Antibody substitutions against an acyl carrier protein

The binder, an antibody Fv, covered a helix and its flanking loops on acyl carrier protein from Eubacteriales, a surface of hydrophobic side chains bordered by polar and charged ones. Every structure and binding outcome here was predicted by computer, and none came from an assay.

Target sequence: MDRNEILNKLREIFSDKLKIVSNPEMVNESTNLSTDYNIDSMKVISLIVELEELFGISIDSEDITIETLTEVGKLITFIENGK

Starting design: VH: DVQLQESGPSLVKPSQTLSLTCSVTGDDISSSEDSWIRKFPGNRLEYMGFVVSRRLIYYNPSLKSRISITRDTSKNQYYLDLNSVTTEDTATYYCANNFLEYWGQGTLVTVSA VL: DIVLTQSPATLSVTPGNSVSLSCRASQSISTSLHWYQQKSHESPRLLIKYANELLSGIPSRFSGSGSGTDFTLSINSVETEDFGMYFCQQSRGFDQTFGGGTKLEIK

The predicted pose of the binder on its target:
Amino acid sequence: MDRNEILNKLREIFSDKLKIVSNPEMVNESTNLSTDYNIDSMKVISLIVELEELFGISIDSEDITIETLTEVGKLITFIENGK
Amino acid sequence: DVQLQESGPSLVKPSQTLSLTCSVTGDDISSSEDSWIRKFPGNRLEYMGFVVSRRLIYYNPSLKSRISITRDTSKNQYYLDLNSVTTEDTATYYCANNFLEYWGQGTLVTVSA
Amino acid sequence: DIVLTQSPATLSVTPGNSVSLSCRASQSISTSLHWYQQKSHESPRLLIKYANELLSGIPSRFSGSGSGTDFTLSINSVETEDFGMYFCQQSRGFDQTFGGGTKLEIK
């Protein structure tokens, strides 16, 4: 799965599942969910659930930081590497 | 309809381990945040912690040396173990999931000699 | 830790009148503030999430407002089934905390 496919799936999660983004097309690799969309701990937990289900990955608290989860470019790299 | 039910002892002696089970029906716990909350005499609520996956667990820092939250997705159950209890751990214990939207009935656990 | 201070501790009201319950956070939590009702011998029930989002099945006489540090739960025309405890809870960080509660009782 390439980075653009991952980005499009993330846009759907942010808009449809988490409902933190009203215009998903404005989301790009430079987007920071924490500063740009005011994500909180409940939304981060919800994001983790959606990522594990959609991409078939297992997220360990030791393997990922809040920073990695909220910086879209870093999140895409994490998903791309299977982590 | 999602239903949660706590089970376990109602009386535990000091220094022992309090162990509770939350049984969930109507939803798959692997897709949710699974939490424990307790209510002390005097109406104070304390969030104890959660588990989301085998590897993403949060514990309230005041409890972190004594608490363990685990789950068995094949039984659709999750568990609380609280070690080395004292009378100050007397409370009504609730399981809750889906970001505290669904709650069990609560179970009163008394810690007494 | 983020401390939530609820006031008043007890609020007496005649059914039919409207009330407002206050929750104040020790630091900004944006809109990550949720309201629960707990009646005697029942578990808590989530009424409002994210300051103003009313959950399905909750009567429209309940509403919430606020952001930052000051939040309000309003009940328009209190009914007898509304008496009980009301708690606020924040989810800004994983260190989630509850307010001390407001008891809503009949005057």
């Amino acid at each position: 799965m390439d980075r653009n496919e991952i980005l499009n799936k993330l846009r759907e999660i942010f808009s449809d599942k988490l409902k933190i983004v009203s215009n998903p097309e404005m989301v790009n690799e430079s987007t920071n969910l924490s500063t740009d969309y005011n994500i909180d701990s409940m939304k981060v937990i919800s994001l983790i659930v959606e990522l594990e289900e959609l991409f078939g990955i297992s997220i360990d608290s030791e393997d990922i930081t809040i920073e990695t989860l909220t910086e879209v470019g870093k999140l895409i790299t994490f998903i791309e590497n299977g982590k | 309809d999602v239903q949660l039910q706590e089970s376990g002892p109602s009386l535990v002696k000091p220094s022992q381990t309090l162990s509770l089970t939350c049984s969930v029906t109507g939803d798959d716990i692997s897709s949710s945040e699974d939490s424990w909350i307790r209510k002390f005499p005097g109406n104070r609520l304390e969030y104890m912690g959660f588990v989301v996956s085998r590897r993403l667990i949060y514990y309230n820092p005041s409890l972190k040396s004594r608490i363990s939250i685990t789950r068995d997705t094949s039984k659709n159950q999750y568990y609380l173990d609280l070690n080395s209890v004292t009378t100050e751990d007397t409370a009504t214990y609730y399981c809750a999931n889906n970001f505290l939207e669904y709650w069990g009935q609560g179970t009163l656990v008394t810690v007494s000699a | 830790d983020i401390v939530l201070t609820q006031s008043p501790a007890t609020l007496s009201v005649t059914p039919g009148n409207s009330v407002s319950l206050s929750c104040r956070a020790s630091q900004s939590i944006s809109t990550s503030l949720h309201w629960y009702q707990q009646k005697s011998h029942e578990s808590p029930r989530l009424l409002i999430k994210y300051a103003n989002e009313l959950l399905s099945g909750i009567p429209s006489r309940f509403s919430g407002s606020g952001s930052g540090t000051d939040f309000t739960l309003s009940i328009n025309s209190v009914e007898t089934e509304d008496f009980g405890m009301y708690f606020c809870q924040q989810s800004r960080g994983f260190d989630q905390t509850f307010g001390g509660g407001t008891k809503l009782e009949i005057k």

Numbering runs sequentially along each chain, following no antibody scheme. Binder residues are marked heavy or light, and unmarked residues belong to the target. At the start, the light chain gathered around D40 and S41, while the heavy chain covered I45 and reached the loop at D60 and S61. Each variant was made from, and compared with, the best design so far, called the template.

Heavy S31I/R55Y with light S32R came out far behind in the prediction. In the template, heavy R55 lay against D60 and hydrogen-bonded to S61 through its backbone, while light S32 bonded to D40. The variant could not be placed reliably on the target, so no new contacts could explain the result.

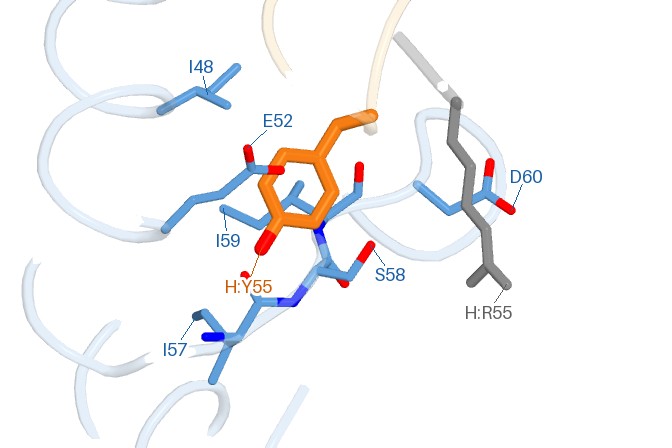
Heavy R55Y is overlaid on the template's pose near S58, I59 and D60, with the old side chain gray, the new one orange and target residues blue. In every panel, a dashed line is a polar contact in that particular model; the discussion ignores those that don't recur across predictions.

Heavy S31D with light G93D/F94W was predicted to be tolerated, with no net gain. The larger light W94 added V44 to its contacts, and light D93 kept the backbone bond to S41. Heavy D31, however, placed a negative charge near E53, which may have offset the added packing.

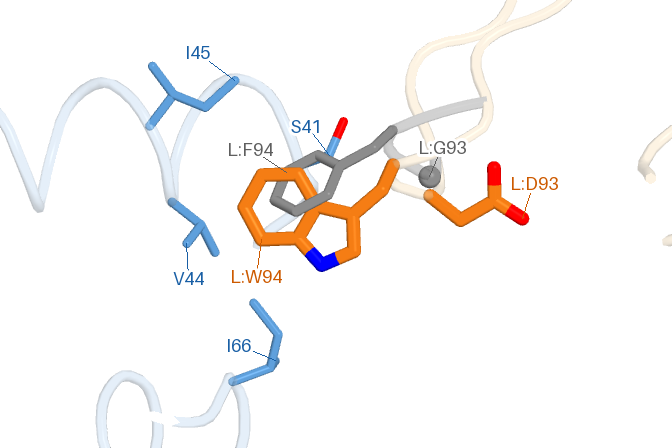
Light F94W and G93D are shown with S41, V44, I45 and I66.

Heavy S53N with light S30I came out level with the template. The longer heavy N53 formed a hydrogen bond to E52, while light I30 replaced a bond to N38 with simple packing. The gain and loss may have cancelled.

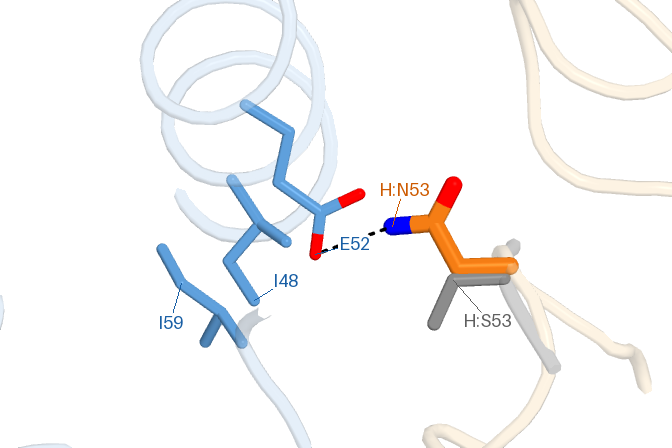
Heavy S53N is shown beside I48, E52 and I59.

Heavy I57R/F99H was predicted to be advantageous and became the template. Heavy H99, in CDR-H3, kept the phenylalanine's packing against M42 and I45 and added a hydrogen bond to S46. A ring with polar nitrogens plausibly suits a patch where a hydroxyl sits beside hydrophobic groups. Heavy position 57 had no stable contact before or after, making the histidine the likelier contributor, although the two were not tested separately.

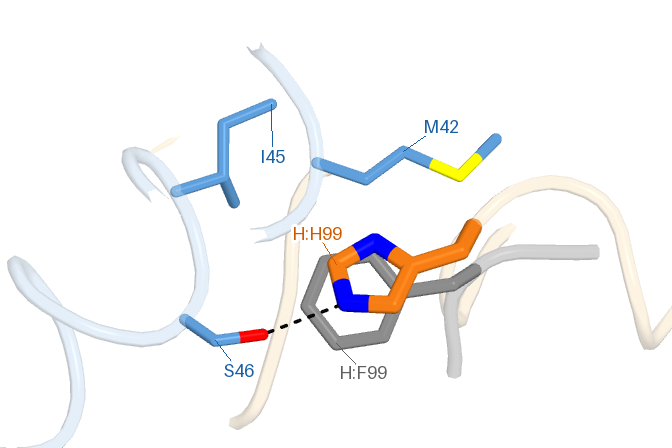
Heavy F99H is shown with M42, I45 and S46.

Light Y50R was predicted to be severely damaging. The tyrosine, in CDR-L2, had hydrogen-bonded to D40 and rested against both D40 and K43, whereas arginine only grazed K43. Although arginine might seem a natural partner for aspartate, the nearby lysine may have repelled it.

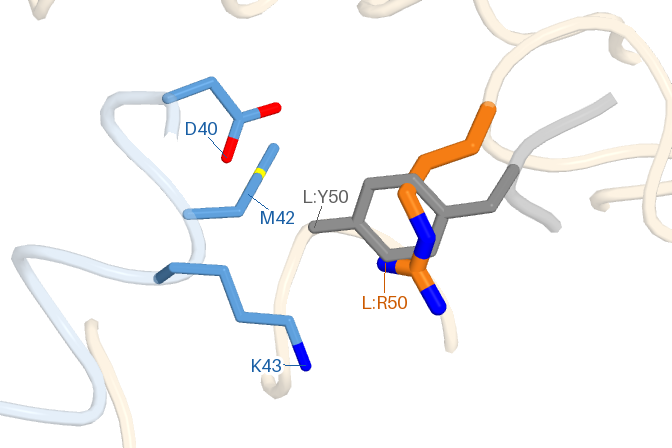
Light Y50R is shown near D40, M42 and K43.

Light Y50H came out behind the template, by less than arginine had. Histidine retained the bond to D40 but lost the packing against D40 and K43. Together, the two variants suggested that this position benefits from both tyrosine's hydrogen bond and its larger ring.

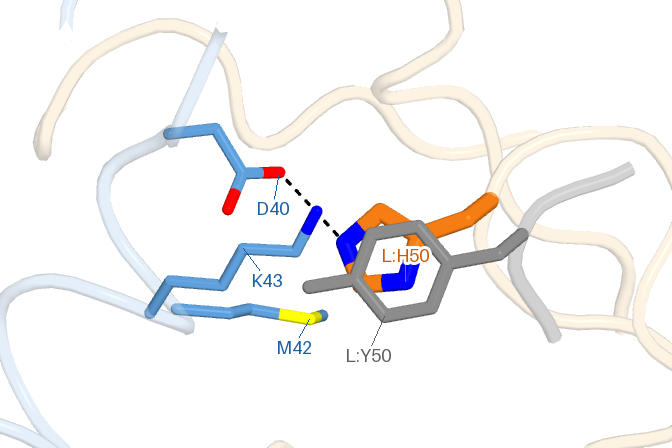
Light Y50H is shown near D40, M42 and K43.

Heavy E33L/R55H with light S32R fell far behind in the prediction. Heavy L33 still lay against I45, but heavy H55 made only glancing contact with D60. Light R32 exchanged the serine's bond to D40 for bonds to S34, N38 and the I39 backbone, while light Y50 lost its packing against K43. The bulky arginine may have disturbed its neighbours, but neither variant containing it isolated its effect.

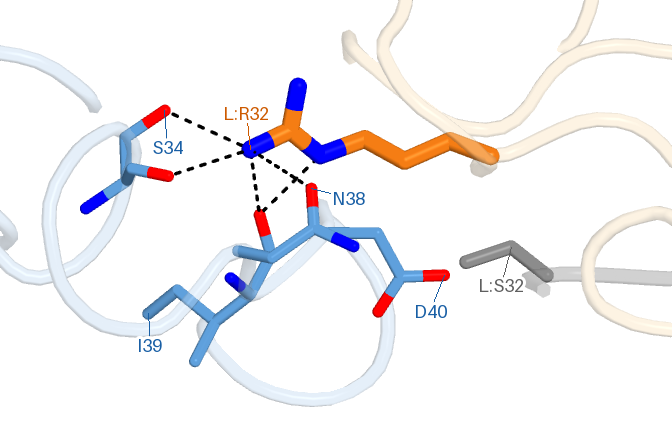
Light S32R is shown with S34, N38, I39 and D40.

Heavy L56F came out ahead in the prediction and was carried forward. In the template, this CDR-H2 leucine only brushed I48, whereas phenylalanine settled against I48, I59, S61 and L69. Heavy V52 also reached I48, and heavy R55 regained backbone bonds to S61. The broad ring probably filled a hydrophobic space between helix and loop, helping to seat the residues around it.

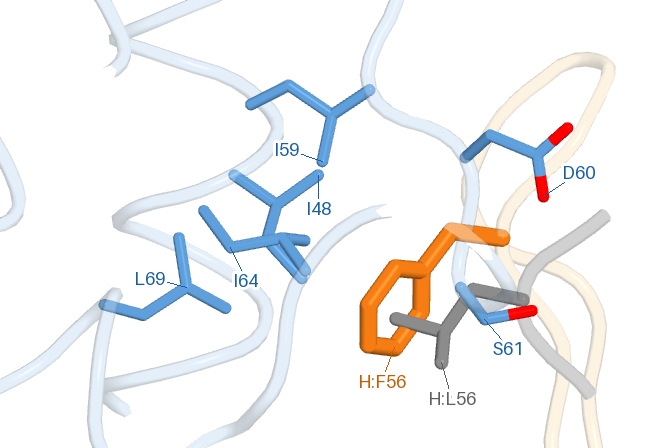
Heavy L56F is shown among I48, I59, S61 and L69.

Heavy S53G with light G93E/Q96L was predicted to be advantageous, and all three substitutions entered the template. Light L96 packed against M42, a good chemical match that glutamine had scarcely reached, although light H34 lost its contact there. Light E93 kept the backbone bond to S41. Heavy G53 gave up a hydrogen bond to E52, but neighbouring heavy R54 gained a backbone bond to E52 and packing against E52 and S58. Glycine's flexibility may have allowed that adjustment, though the credit could not be divided.

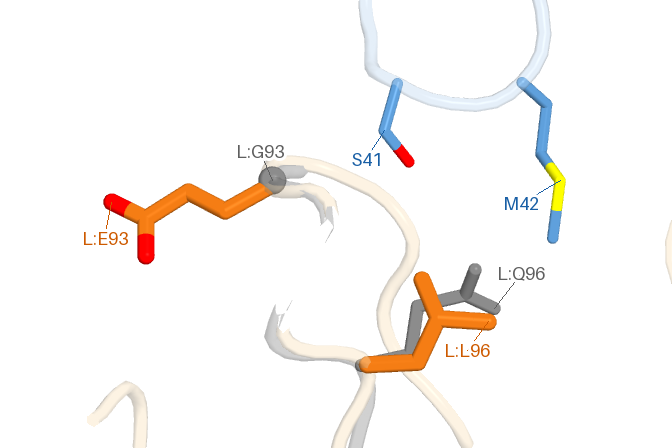
Light Q96L and G93E are shown with S41 and M42.

Light R92S left the prediction essentially unchanged. Arginine had bonded to the I39 backbone, while serine only skimmed D40 and S41, so that bond appeared dispensable.

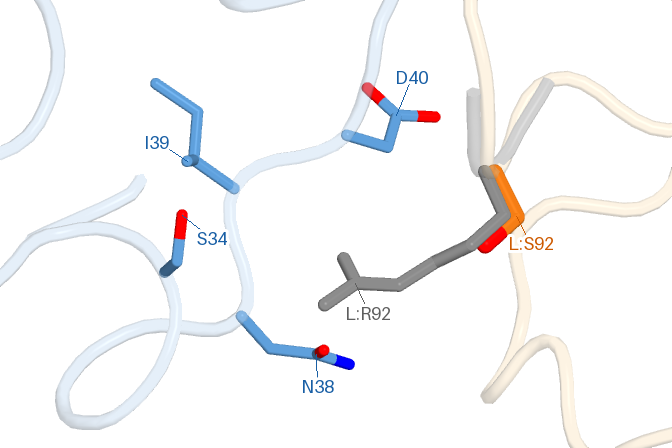
Light R92S is shown near S34, N38, I39 and D40.

Heavy S31G/E33H with light L96P was predicted to be damaging. The heavy positions kept their faint contact with V49 and their packing against I45, respectively, but light P96 lost the leucine's hold on M42. Light H34 and light Y50 picked up contacts with M42, apparently without compensating. Proline's short reach and constrained backbone offered a plausible but unconfirmed cause.

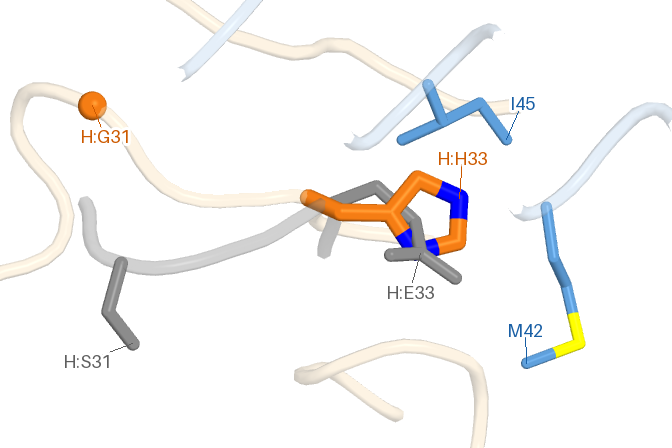
Heavy E33H and S31G are shown with M42 and I45.

Heavy R54S was predicted to be neutral. Serine kept the backbone bond to E52 and replaced arginine's packing against E52 and S58 with hydrogen bonds to both, seemingly an even exchange on this polar patch.

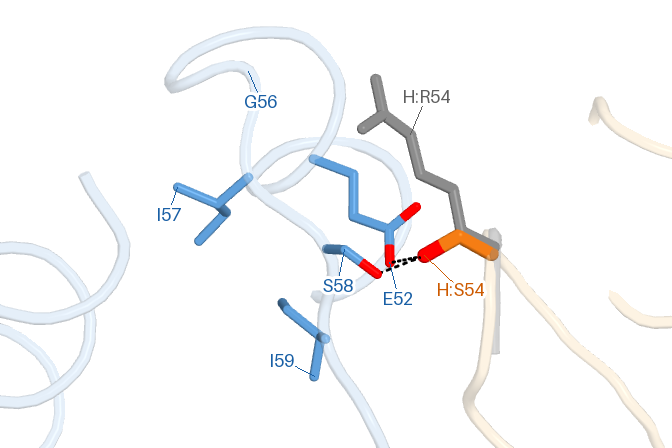
Heavy R54S is shown beside E52, G56 and S58.

Heavy R55K with light T31D/E93D came out about even. Heavy K55 preserved the positive charge and packing beside D60, light D93 kept the backbone bond to S41, and light position 31 still had no lasting contact. The chemistry facing the target had changed little.

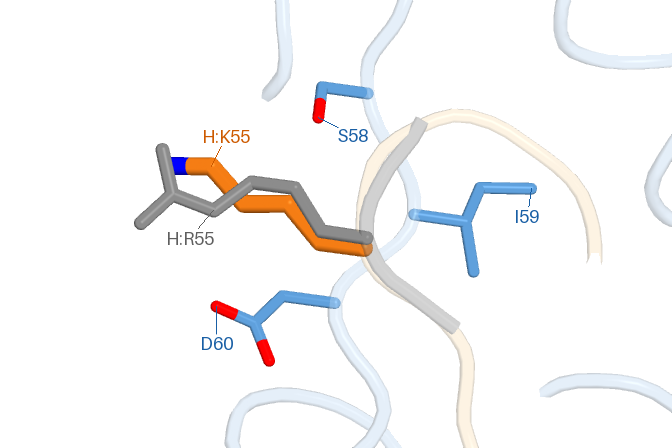
Heavy R55K is shown with S58, I59 and D60.

For heavy F56H/H99I, the predicted damage was large. Heavy I99 still packed against M42 and I45 but could not hydrogen-bond to S46. Heavy H56 kept the phenylalanine's contacts, yet put a more polar ring beside I48, and heavy R55 and heavy R57 each lost a backbone bond to S61. Either substitution, or both, could have been responsible.

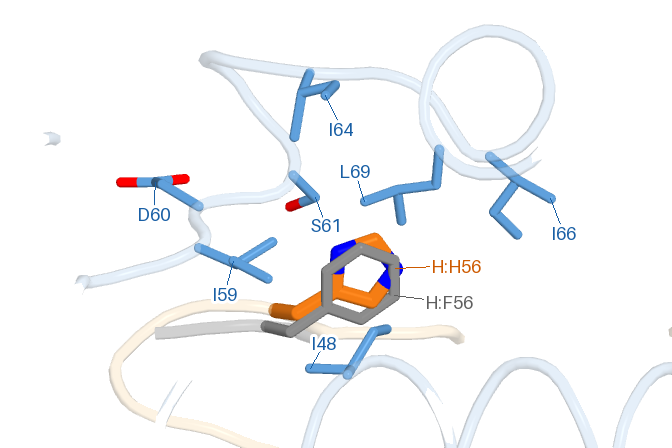
Heavy F56H is shown among I48, I59, S61 and L69.

Heavy S31P was tolerated in the prediction, without benefit. Serine and proline each only grazed V49, so there was probably little to gain or lose.

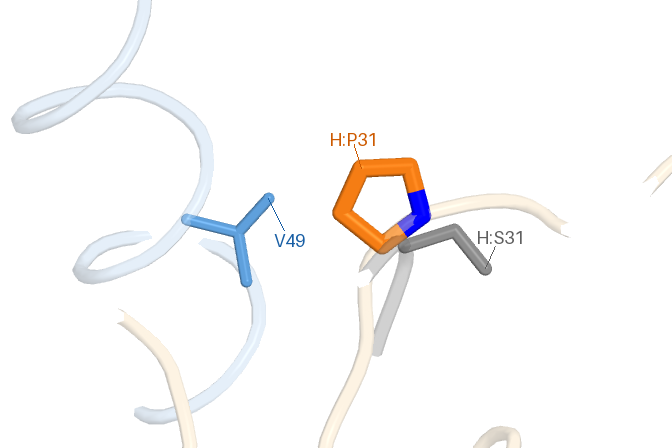
Heavy S31P is shown next to V49.

Heavy F50I/F56Y with light R92Y came out behind in the prediction. Heavy I50 still met I45, and heavy Y56 added contacts with I66 and L69. However, light Y92 lost the bond to I39, and heavy R55 lost its backbone bond to S61. Since serine had shown the I39 bond could be spared, the cost may have come from the altered shapes or the loosened loop, but the contacts did not settle it.

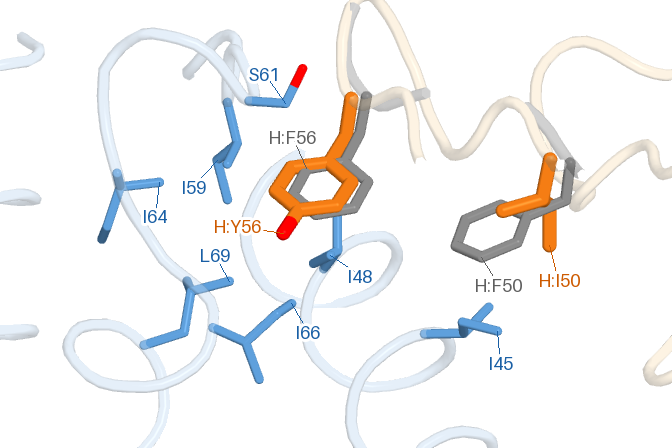
Heavy F56Y and F50I are shown with I45, I48, S61, I66 and L69.

Heavy E33D/R54Y with light E93D came out neither ahead nor behind. The shorter acids kept their respective contacts with I45 and S41. Heavy Y54 lay against S58 and I59 and preserved the backbone bond to E52, which needs no particular side chain.

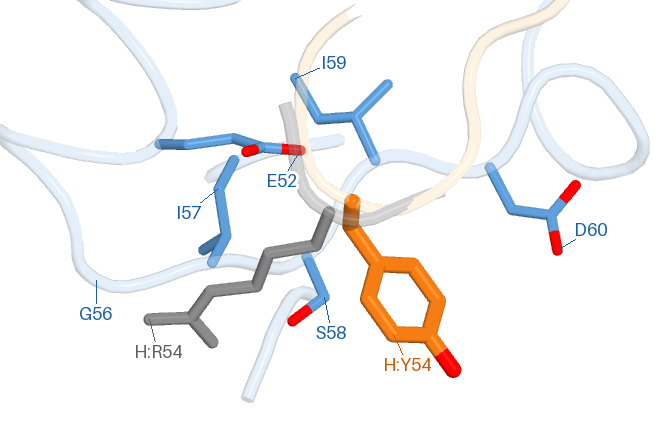
Heavy R54Y is shown near E52, S58 and I59.

Light S32L was predicted to be tolerated, and the template stayed as it was. Leucine still packed against D40 without the serine's hydrogen bond, and light R92 lost its bond to I39. Neither bond appeared essential.

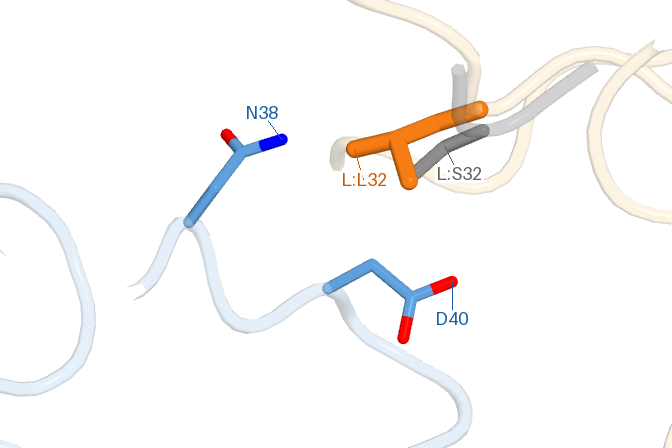
Light S32L is shown with N38 and D40.

The best design carried heavy S53G/L56F/I57R/F99H and light G93E/Q96L. It came out far ahead of the starting design in the prediction, with a confidently modelled interface.

Final design: VH: DVQLQESGPSLVKPSQTLSLTCSVTGDDISSSEDSWIRKFPGNRLEYMGFVVGRRFRYYNPSLKSRISITRDTSKNQYYLDLNSVTTEDTATYYCANNHLEYWGQGTLVTVSA VL: DIVLTQSPATLSVTPGNSVSLSCRASQSISTSLHWYQQKSHESPRLLIKYANELLSGIPSRFSGSGSGTDFTLSINSVETEDFGMYFCQQSREFDLTFGGGTKLEIK

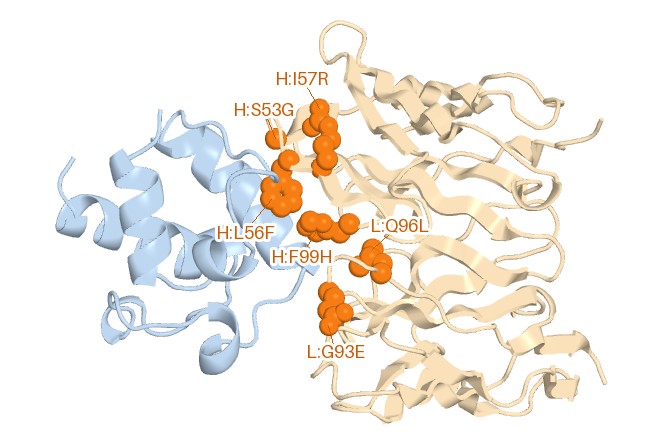
The final complex is shown with the target pale blue, the binder pale orange and side chains that differ from the start as orange spheres.

For this target, the predictions most clearly favored two large rings, each supported by single substitutions: tyrosine at light 50 against D40 and K43, and phenylalanine at heavy 56 between I48 and the S61 loop. Evidence from combined substitutions also favored histidine at heavy 99, covering M42 and I45 while bonding to S46, and leucine at light 96 against M42, accompanied by glycine at heavy 53. Light S91 at D40 and S41, with light F94, heavy F50 and heavy V52 around I45, completed the modelled core.

Heavy 31 and 54 and light 92 and 93 accepted some variety, probably because their contacts were faint, dispensable or made through the backbone. The predictions disfavored arginine or histidine at light 50 and, less certainly, combinations containing arginine at light 32, proline at light 96, isoleucine at heavy 99 or a more polar ring at heavy 56. Overall, they favored covering the helix with well-fitted hydrophobic groups while keeping hydrogen bonds to D40, S46 and the S61 loop.